# Fitting a minibinder to a DUF4286 protein

The site on this DUF4286 domain-containing protein from Sporocytophaga posed a problem of mixed chemistry. Its helical side interspersed hydrophobic residues with acidic ones, while the neighbouring strands offered nonpolar side chains and backbone hydrogen-bonding groups. A binder had to cover greasy surface without stranding polar groups.

Target sequence: MIIYNLTLVSLPEIQTKVLSEIKSNYIPALQKNKHGLNHKVMKVLSGEGNESTFALQVSFESQDNYISFIDTYEYILIEEIQKKFPNQVMPFATLLEEL

Starting binder, 89 residues: GKREYAEPLADDLRVVLTIEEVGRKDGAIRYLARASIYSVKDPFRFAPPPAQQRRVVDLDGDAVEFSFTLNLMDGRSFPVTYTLYRQPQ

Predicted structure:
């Protein structure tokens, strides 16, 4: 299992709007475009000074499915976030493999 | 193999390029390329690591050119261009 973990660091005053976009736009768009098996959003609790940090996790059955996501859709997702929240949200992604 | 290259960009900023082979298809080599910018002087201003982008890059001949546009939260934008050459064996 491959997990695309997208960390979204936002200014504190917009955190409710960011969460709303994740739940109402980004996750549904990933599902509609058939990217990932599971989609979760979590609040990052241990971030120093970063109360407004969310993790959007997208799981993939294989590396090939992840690579296809990166090749065809990830840039659209990132562009949509940056367009909606210019200079307000910093997206940062890490890749995890379930052992 | 995974390869990593780092270079100064501007002021206190550095860019790191990571290249990892992730597959092969019909003589082409597929790479996952990632570019990340970080600041060495003011890491706390607007929280965690600055701009990052990813791209799948297919090397079908002797070389492939690819680019990123890395946007910082302070409004600065950095286009970076790389050329990946086929490695001798």
């Amino acid at each position: 299992m491959i997990i695309y973990n997208l960390t979204l660091v936002s200014l504190p005053e917009i955190q409710t709007k960011v969460l709303s976009e994740i739940k109402s736009n980004y996750i549904p768009a990933l599902q509609k475009n058939k990217h990932g098996l599971n989609h979760k959003v979590m609040k990052v609790l241990s971030g120093e000074g970063n109360e407004s940090t969310f993790a959007l996790q997208v799981s993939f059955e294989s590396q090939d499915n992840y690579i296809s996501f990166i090749d065809t859709y990830e840039y659209i997702l990132i562009e949509e976030i940056q367009k909606k929240f210019p200079n307000q949200v910093m997206p940062f992604a890490t890749l995890l493999e379930e052992l | 193999g995974k390869r990593e290259y780092a270079e100064p960009l501007a002021d206190d900023l550095r860019v790191v390029l990571t290249i990892e082979e992730v597959g092969r298809k019909d003589g082409a080599i597929r790479y996952l390329a990632r570019a990340s910018i970080y600041s060495v002087k003011d890491p706390f201003r607007f929280a965690p690591p600055p701009a990052q982008q990813r791209r799948v890059v297919d090397l079908d001949g002797d070389a492939v050119e690819f680019s990123f546009t890395l946007n910082l939260m302070d409004g600065r934008s950095f286009p970076v261009t790389y050329t990946l050459y086929r490695q001798p064996q």

All structures and changes in binding described here were computed, and none was measured. Each design was built on the best so far, called the reference, and compared with it. Substitutions always refer to the binder.

## 1. Val56 to Ile

The starting binder had no reliable pose, so Val56, in strand 4, had no assignable contacts. Replacing it with the slightly larger Ile ranked worse. The pose remained uncertain, leaving no structural explanation.

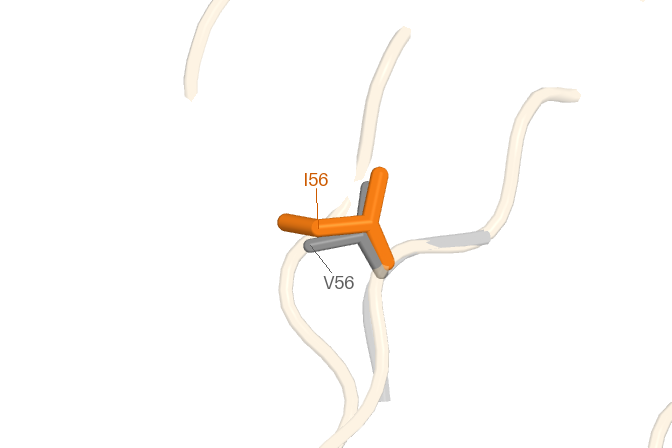
Val56 to Ile, with the old binder overlaid on the new pose and no target residue nearby; close-ups show old side chains gray, new ones orange and target residues blue. In every panel, a dashed line is a polar contact in that particular model; the discussion ignores those that don't recur across predictions.

## 2. Ala47 to Ile, Asn71 to Trp

Loop residue Ala47 became Ile and Asn71, in strand 5, became Trp; neither had known partners. Computed binding went down. The added hydrophobic bulk did not settle the binder into a dependable pose.

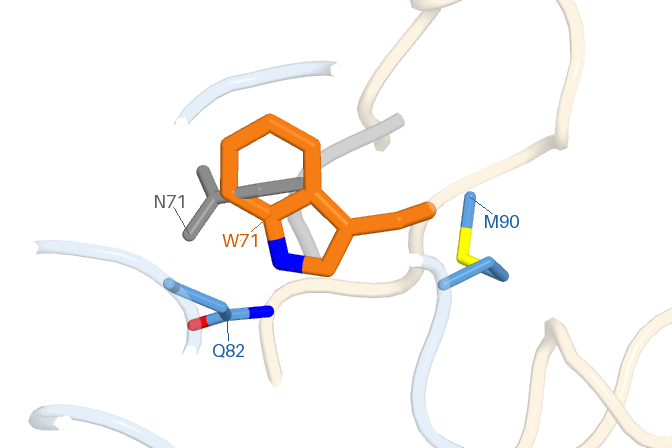
Asn71 to Trp, with target Gln82 and Met90.

## 3. Arg54 to Val

Arg54, in strand 4 and likewise without defined contacts, became Val. The substitution was predicted to be deleterious. With the placement still unresolved, the loss could not be traced to any interaction.

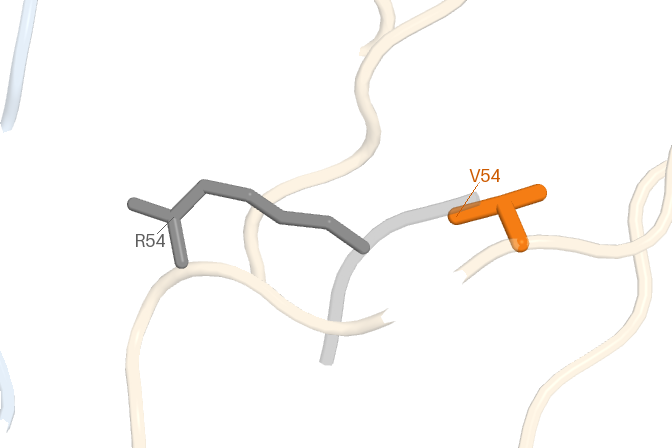
Arg54 to Val, with the old binder overlaid on the new pose and no target residue in range.

## 4. Leu32 to Ile, Gln52 to Met

Leu32 in strand 3 became Ile, and Gln52 in strand 4 became Met, again with no established contacts to lose. The pair ranked worse. The model was too uncertain to implicate either.

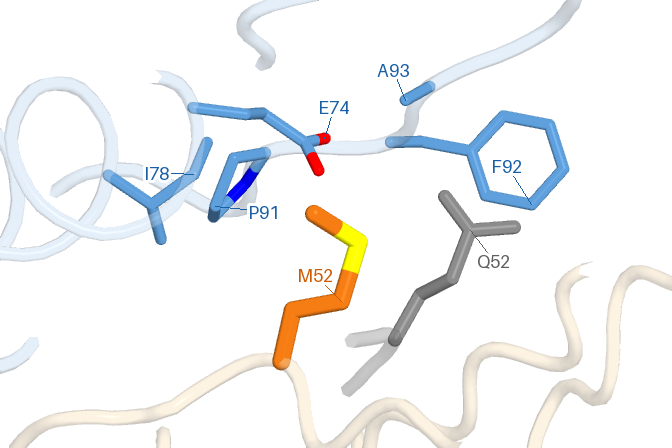
Gln52 to Met, with target Glu74, Ile78, Pro91, Phe92 and Ala93.

## 5. Ala63 to Glu

Ala63, in strand 5 and without known partners, became Glu. This ranked better and became the reference. A credible pose emerged, but Glu63 made no consistent contact with the target, so any benefit was presumably indirect.

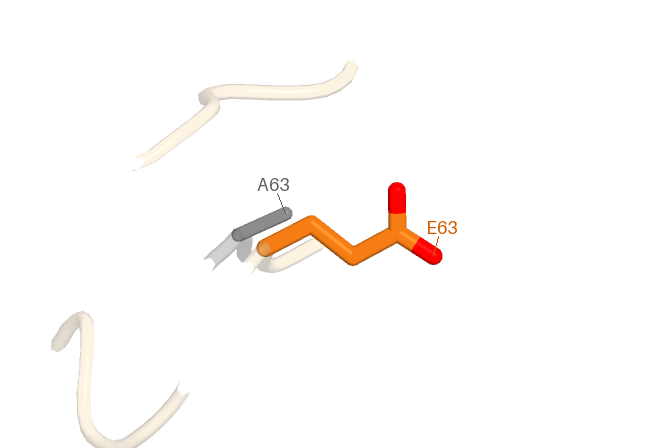
Ala63 to Glu, with no target residue close enough to draw.

## 6. Arg55 to Tyr, Val56 to Ser

In strand 4, Arg55 became Tyr and Val56 became Ser. Arg55 had grazed target Ile70, while Val56 had rested against the target's helical Ile67, Ile70 and Asp71. The pair was predicted to destabilize the complex greatly, and the pose became unreliable. Serine may have covered the isoleucines poorly, though the lost positive charge could also have mattered.

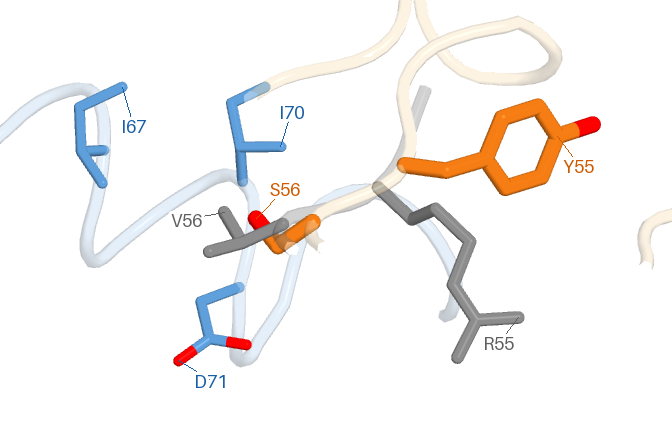
Val56 to Ser and Arg55 to Tyr, overlaid on the earlier pose, with target Ile67, Ile70 and Asp71.

## 7. Leu32 to Glu, Arg55 to Glu

Both Leu32, which had brushed target Tyr66, Ile67 and Ile70, and Arg55, at the edge of Ile70, became Glu. Computed binding fell sharply. No trustworthy pose remained, plausibly because carboxylates suited neither that hydrophobic patch nor the nearby target Asp71.

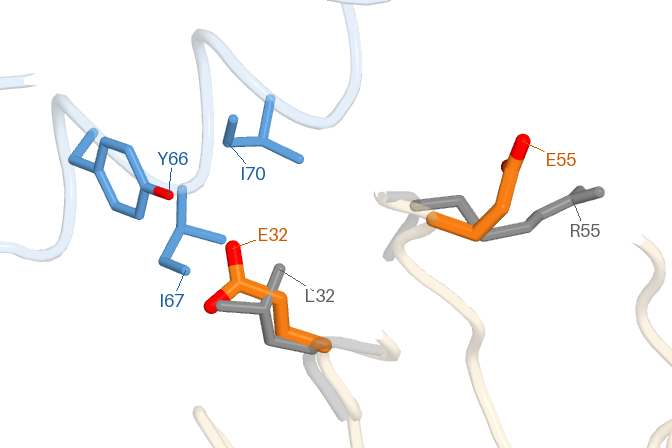
Leu32 to Glu and Arg55 to Glu, overlaid on the earlier pose, with target Tyr66, Ile67 and Ile70.

## 8. Leu32 to Met, Arg55 to Tyr

The same two residues, both lightly touching the target helix, became Met32 and Tyr55. The design ranked far worse, again without a dependable pose. Removal of Arg55 was common to designs 6 to 8, suggesting it mattered beyond its slight contact, although it was never changed alone.

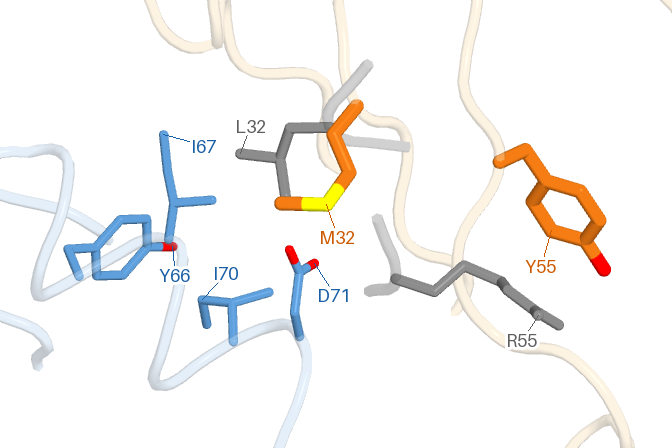
Leu32 to Met and Arg55 to Tyr, with target Tyr66, Ile67, Ile70 and Asp71.

## 9. Pro50 to Leu, Arg54 to Gln

In strand 4, Pro50 became Leu and Arg54 became Gln. Pro50 had skimmed target Met90; Arg54 had lain against target Ile70, Glu74 and Ala93, forming a salt bridge with Glu74. Computed binding rose greatly, making this the reference.

Leu50 still only skimmed Met90, and Gln54 kept Ile70 but gave up the salt bridge. Elsewhere, binder Arg34 gained a hydrogen bond to the backbone of target Ala93. Removing proline may have regularized the strand, or the shorter Gln may have allowed closer seating; their contributions could not be separated.

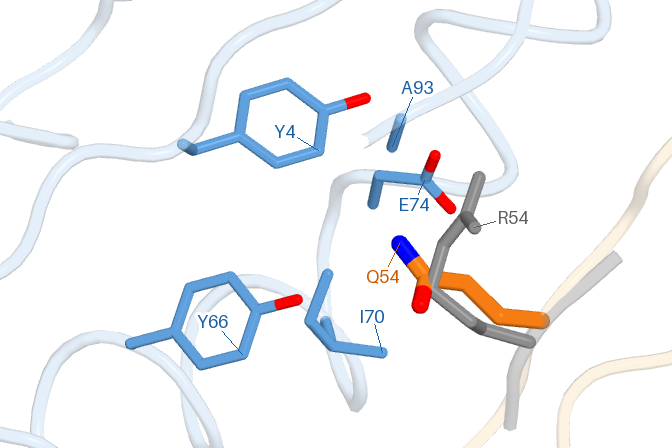
Arg54 to Gln, with target Tyr4, Tyr66, Ile70, Glu74 and Ala93.

## 10. Val56 to Ile, Met73 to Tyr

Val56, on target Ile67, Ile70 and Asp71, became Ile. Loop residue Met73, nestled among target Leu11, Asn87, Gln88, Val89 and Met90, became Tyr. Together they were predicted to be strongly deleterious.

Ile56 kept the same partners. Tyr73 hydrogen-bonded to the backbone of target Val9 but lost Leu11, and binder Arg34's hydrogen bond disappeared. A rigid ring may have fitted less well than flexible methionine, though Ile56 could share the blame.

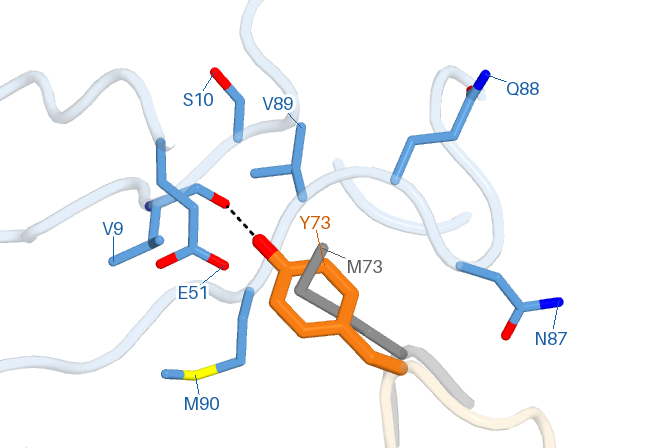
Met73 to Tyr, with target residues including Val9, Asn87, Gln88, Val89 and Met90.

## 11. Ile29 to Arg, Ser36 to Asp

Ile29 became Arg and Ser36 became Asp, at strand 3 positions lacking steady target contact. This pair was predicted to be beneficial and was carried forward. Neither new residue engaged the target consistently, so contacts did not explain the gain. Binder Arg34 lost its bond to target Ala93, suggesting that bond was dispensable.

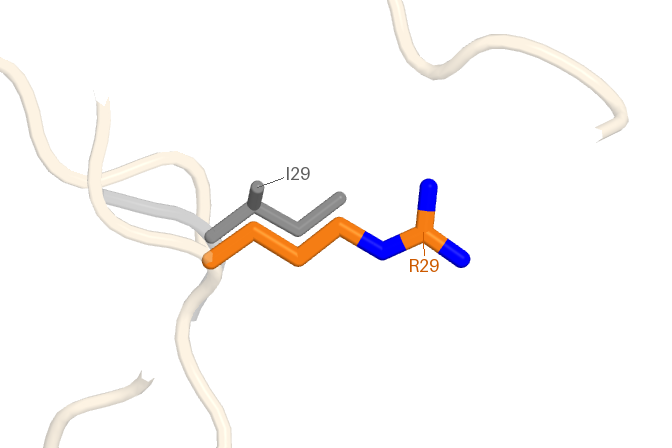
Ile29 to Arg, with no target residue within drawing range.

## 12. Pro48 to Leu, Leu72 to Ala

Loop residue Pro48, which sat against target Phe92, became Leu, and strand 5's Leu72, just reaching target Asn87, became Ala. Computed binding went down. Both positions kept their partners, but binder Met73 lost target Leu11 and Asn87. Trimming its neighbour or loosening the proline loop may have shifted it.

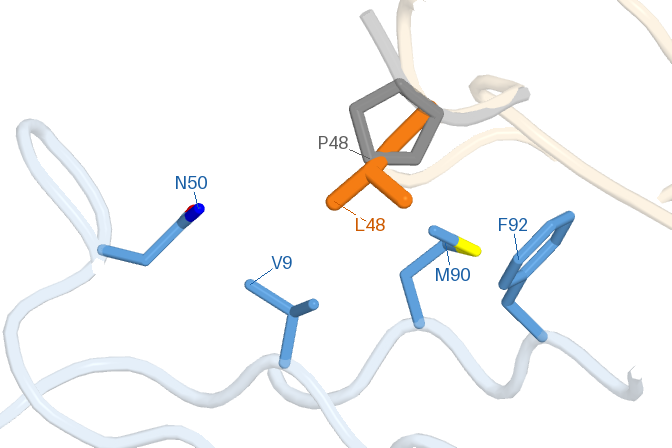
Pro48 to Leu, with target Val9, Asn50, Met90 and Phe92.

## 13. Pro48 to Leu, Ala51 to Ile

Pro48, on target Phe92, again became Leu, while strand 4's Ala51, grazing target Met90, became Ile. The result ranked far worse. Leu48 retained Phe92, Ile51 brushed target Gln82 instead of Met90, and binder Gln54 gained a hydrogen bond to target Tyr66. Binder Met73 again lost target Leu11, hinting at an unfavorable shift in seating.

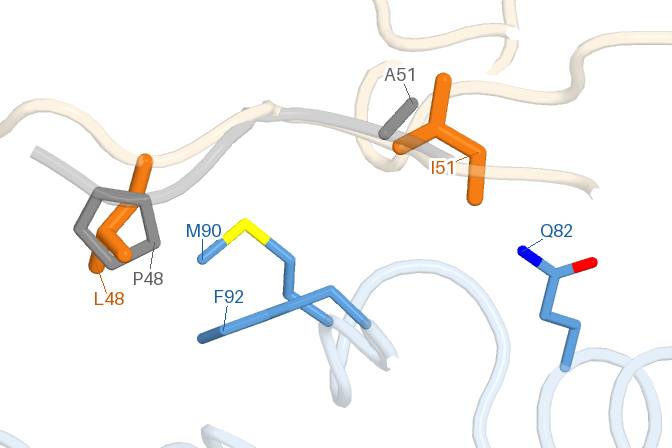
Pro48 to Leu and Ala51 to Ile, with target Gln82, Met90 and Phe92.

## 14. Val22 to Met, Val56 to Tyr

Val22, in strand 2 against target Ile67, became Met, and Val56, against Ile67, Ile70 and Asp71, became Tyr. These were predicted to destabilize the complex severely. The pose was no longer reliable, perhaps because the larger side chains crowded the target helix.

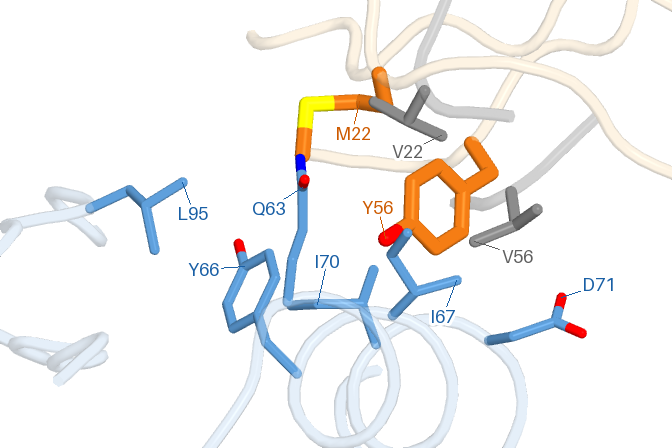
Val56 to Tyr and Val22 to Met, with target residues including Tyr66, Ile67, Ile70 and Asp71.

## 15. Glu63 to Ala, Asn71 to Lys

Glu63, without steady target contact, reverted to Ala, and Asn71, lightly touching target Gln82, became Lys. The combination was predicted to be roughly neutral, and the reference stayed. Contacts were essentially unchanged. Either Glu63 mattered little by now, or the substitutions offset each other.

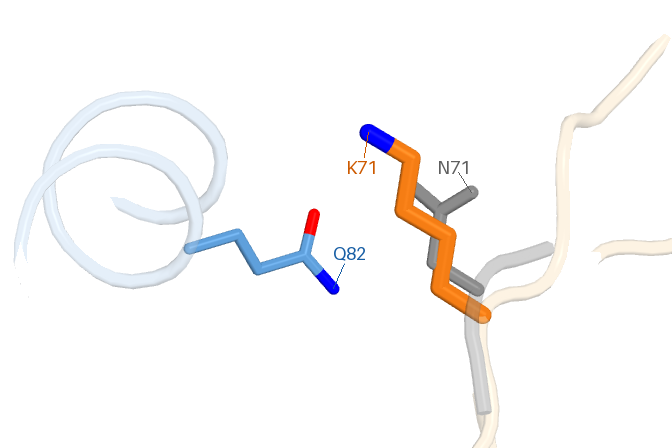
Asn71 to Lys, with target Gln82.

## 16. Val22 to Ile, Met73 to Val

Val22, on target Ile67, became Ile, and Met73, spanning target Leu11 and Asn87 through Met90, became Val. This design ranked worse. Ile22 kept Ile67, while binder Val56 lost it. Val73 reached only Asn87 and Met90, so it was probably too short to replace methionine.

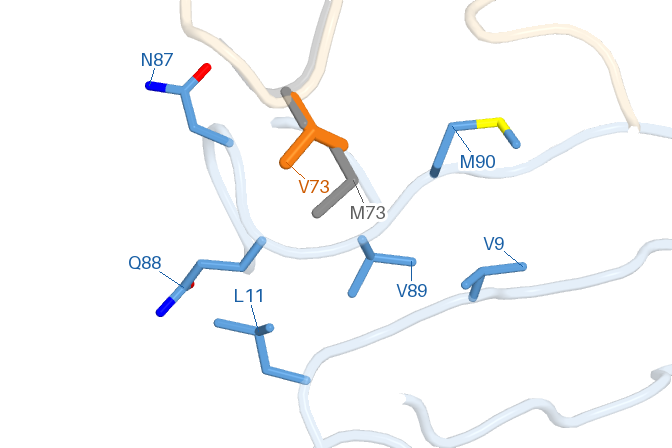
Met73 to Val, with target Val9, Leu11, Asn87, Gln88, Val89 and Met90.

## 17. Leu50 to Val, Arg55 to Asp

Leu50, brushing target Met90, became Val, and Arg55, brushing target Ile70, became Asp. Computed binding dropped steeply. Val50 kept its slight contact, but Asp55 lay close to target Asp71. Repulsion was a likely contributor, and the earlier Tyr55 designs suggested that simply losing arginine might also have been costly.

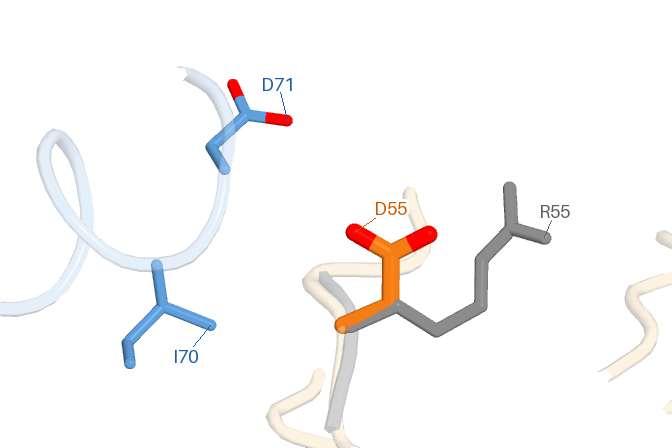
Arg55 to Asp, with target Ile70 and Asp71.

## 18. Pro49 to Leu, Leu72 to Ala

Loop residue Pro49, against target Phe92, became Leu, and Leu72, at the fringe of target Asn87, became Ala. The prediction was strongly deleterious. Leu49 contacted both target Met90 and Phe92, but binder Pro48 lost Phe92 and Met73 lost target Leu11. The paired prolines may have held a loop shape that leucine could not.

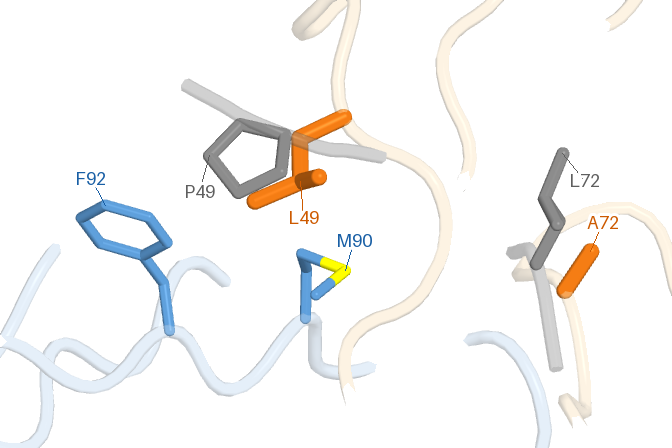
Pro49 to Leu and Leu72 to Ala, with target Met90 and Phe92.

## 19. Ala47 to Gly, Gln53 to Arg

Loop residue Ala47 became Gly and strand 4's Gln53 became Arg; neither had held a steady target contact. The pair was predicted to stabilize the complex and became the reference.

Arg53 lay along target Tyr75 and Ile78, hydrogen-bonded to the Tyr75 backbone and formed a salt bridge with Glu79. Binder Gln54 gained contact with target Glu74, and binder Asn71 a hydrogen bond to target Gln82. Arginine's long aliphatic stem and charged tip plausibly suited this mixed surface, although Gly47, still without steady contact, may have helped indirectly.

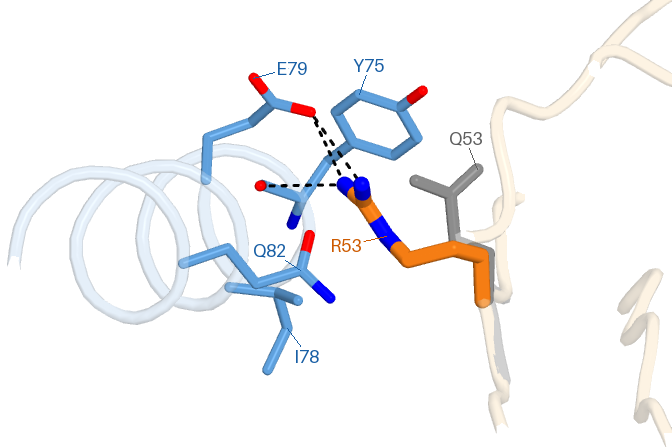
Gln53 to Arg, with target Tyr75, Ile78, Glu79 and Gln82.

## What the predictions favor

Design 19 was the best overall, ranking far better than the start, with a confidently modelled interface. It carried Arg29, Asp36, Gly47, Leu50, Arg53, Gln54 and Glu63.

Final binder: GKREYAEPLADDLRVVLTIEEVGRKDGARRYLARADIYSVKDPFRFGPPLAQRQRVVDLDGDEVEFSFTLNLMDGRSFPVTYTLYRQPQ

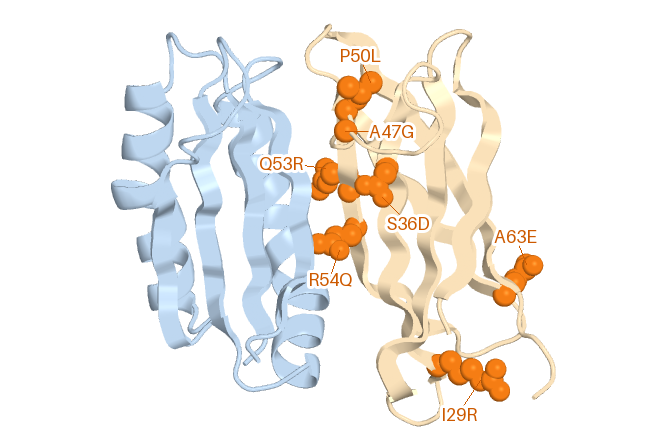
The final complex, with the target pale blue, the binder pale orange and side chains differing from the start as orange spheres.

Along the target's helical face, the predictions favored compact hydrophobic residues bordered by positive charge. Binder Val22 covered target Ile67, Val56 met Ile70 and Asp71, and neutral Gln54 lay on Ile70 and Glu74. Binder Arg30 paired with target Asp71 and Arg53 with Glu79, while Asn71 hydrogen-bonded to Gln82. Every design replacing Arg55 ranked far worse.

On the target's strands and loops, they favored binder Pro48 and Pro49 against Phe92, Gln52 touching Phe92 and bonding to the Ala93 backbone, and a long, flexible Met73 reaching Leu11 and Asn87 through Met90.

Since most substitutions came in pairs, these preferences remained inferences. The predictions argued against acidic binder residues near target Asp71, larger side chains at binder positions 22 and 56, leucine in place of either loop proline, and anything that drew Met73 away from target Leu11.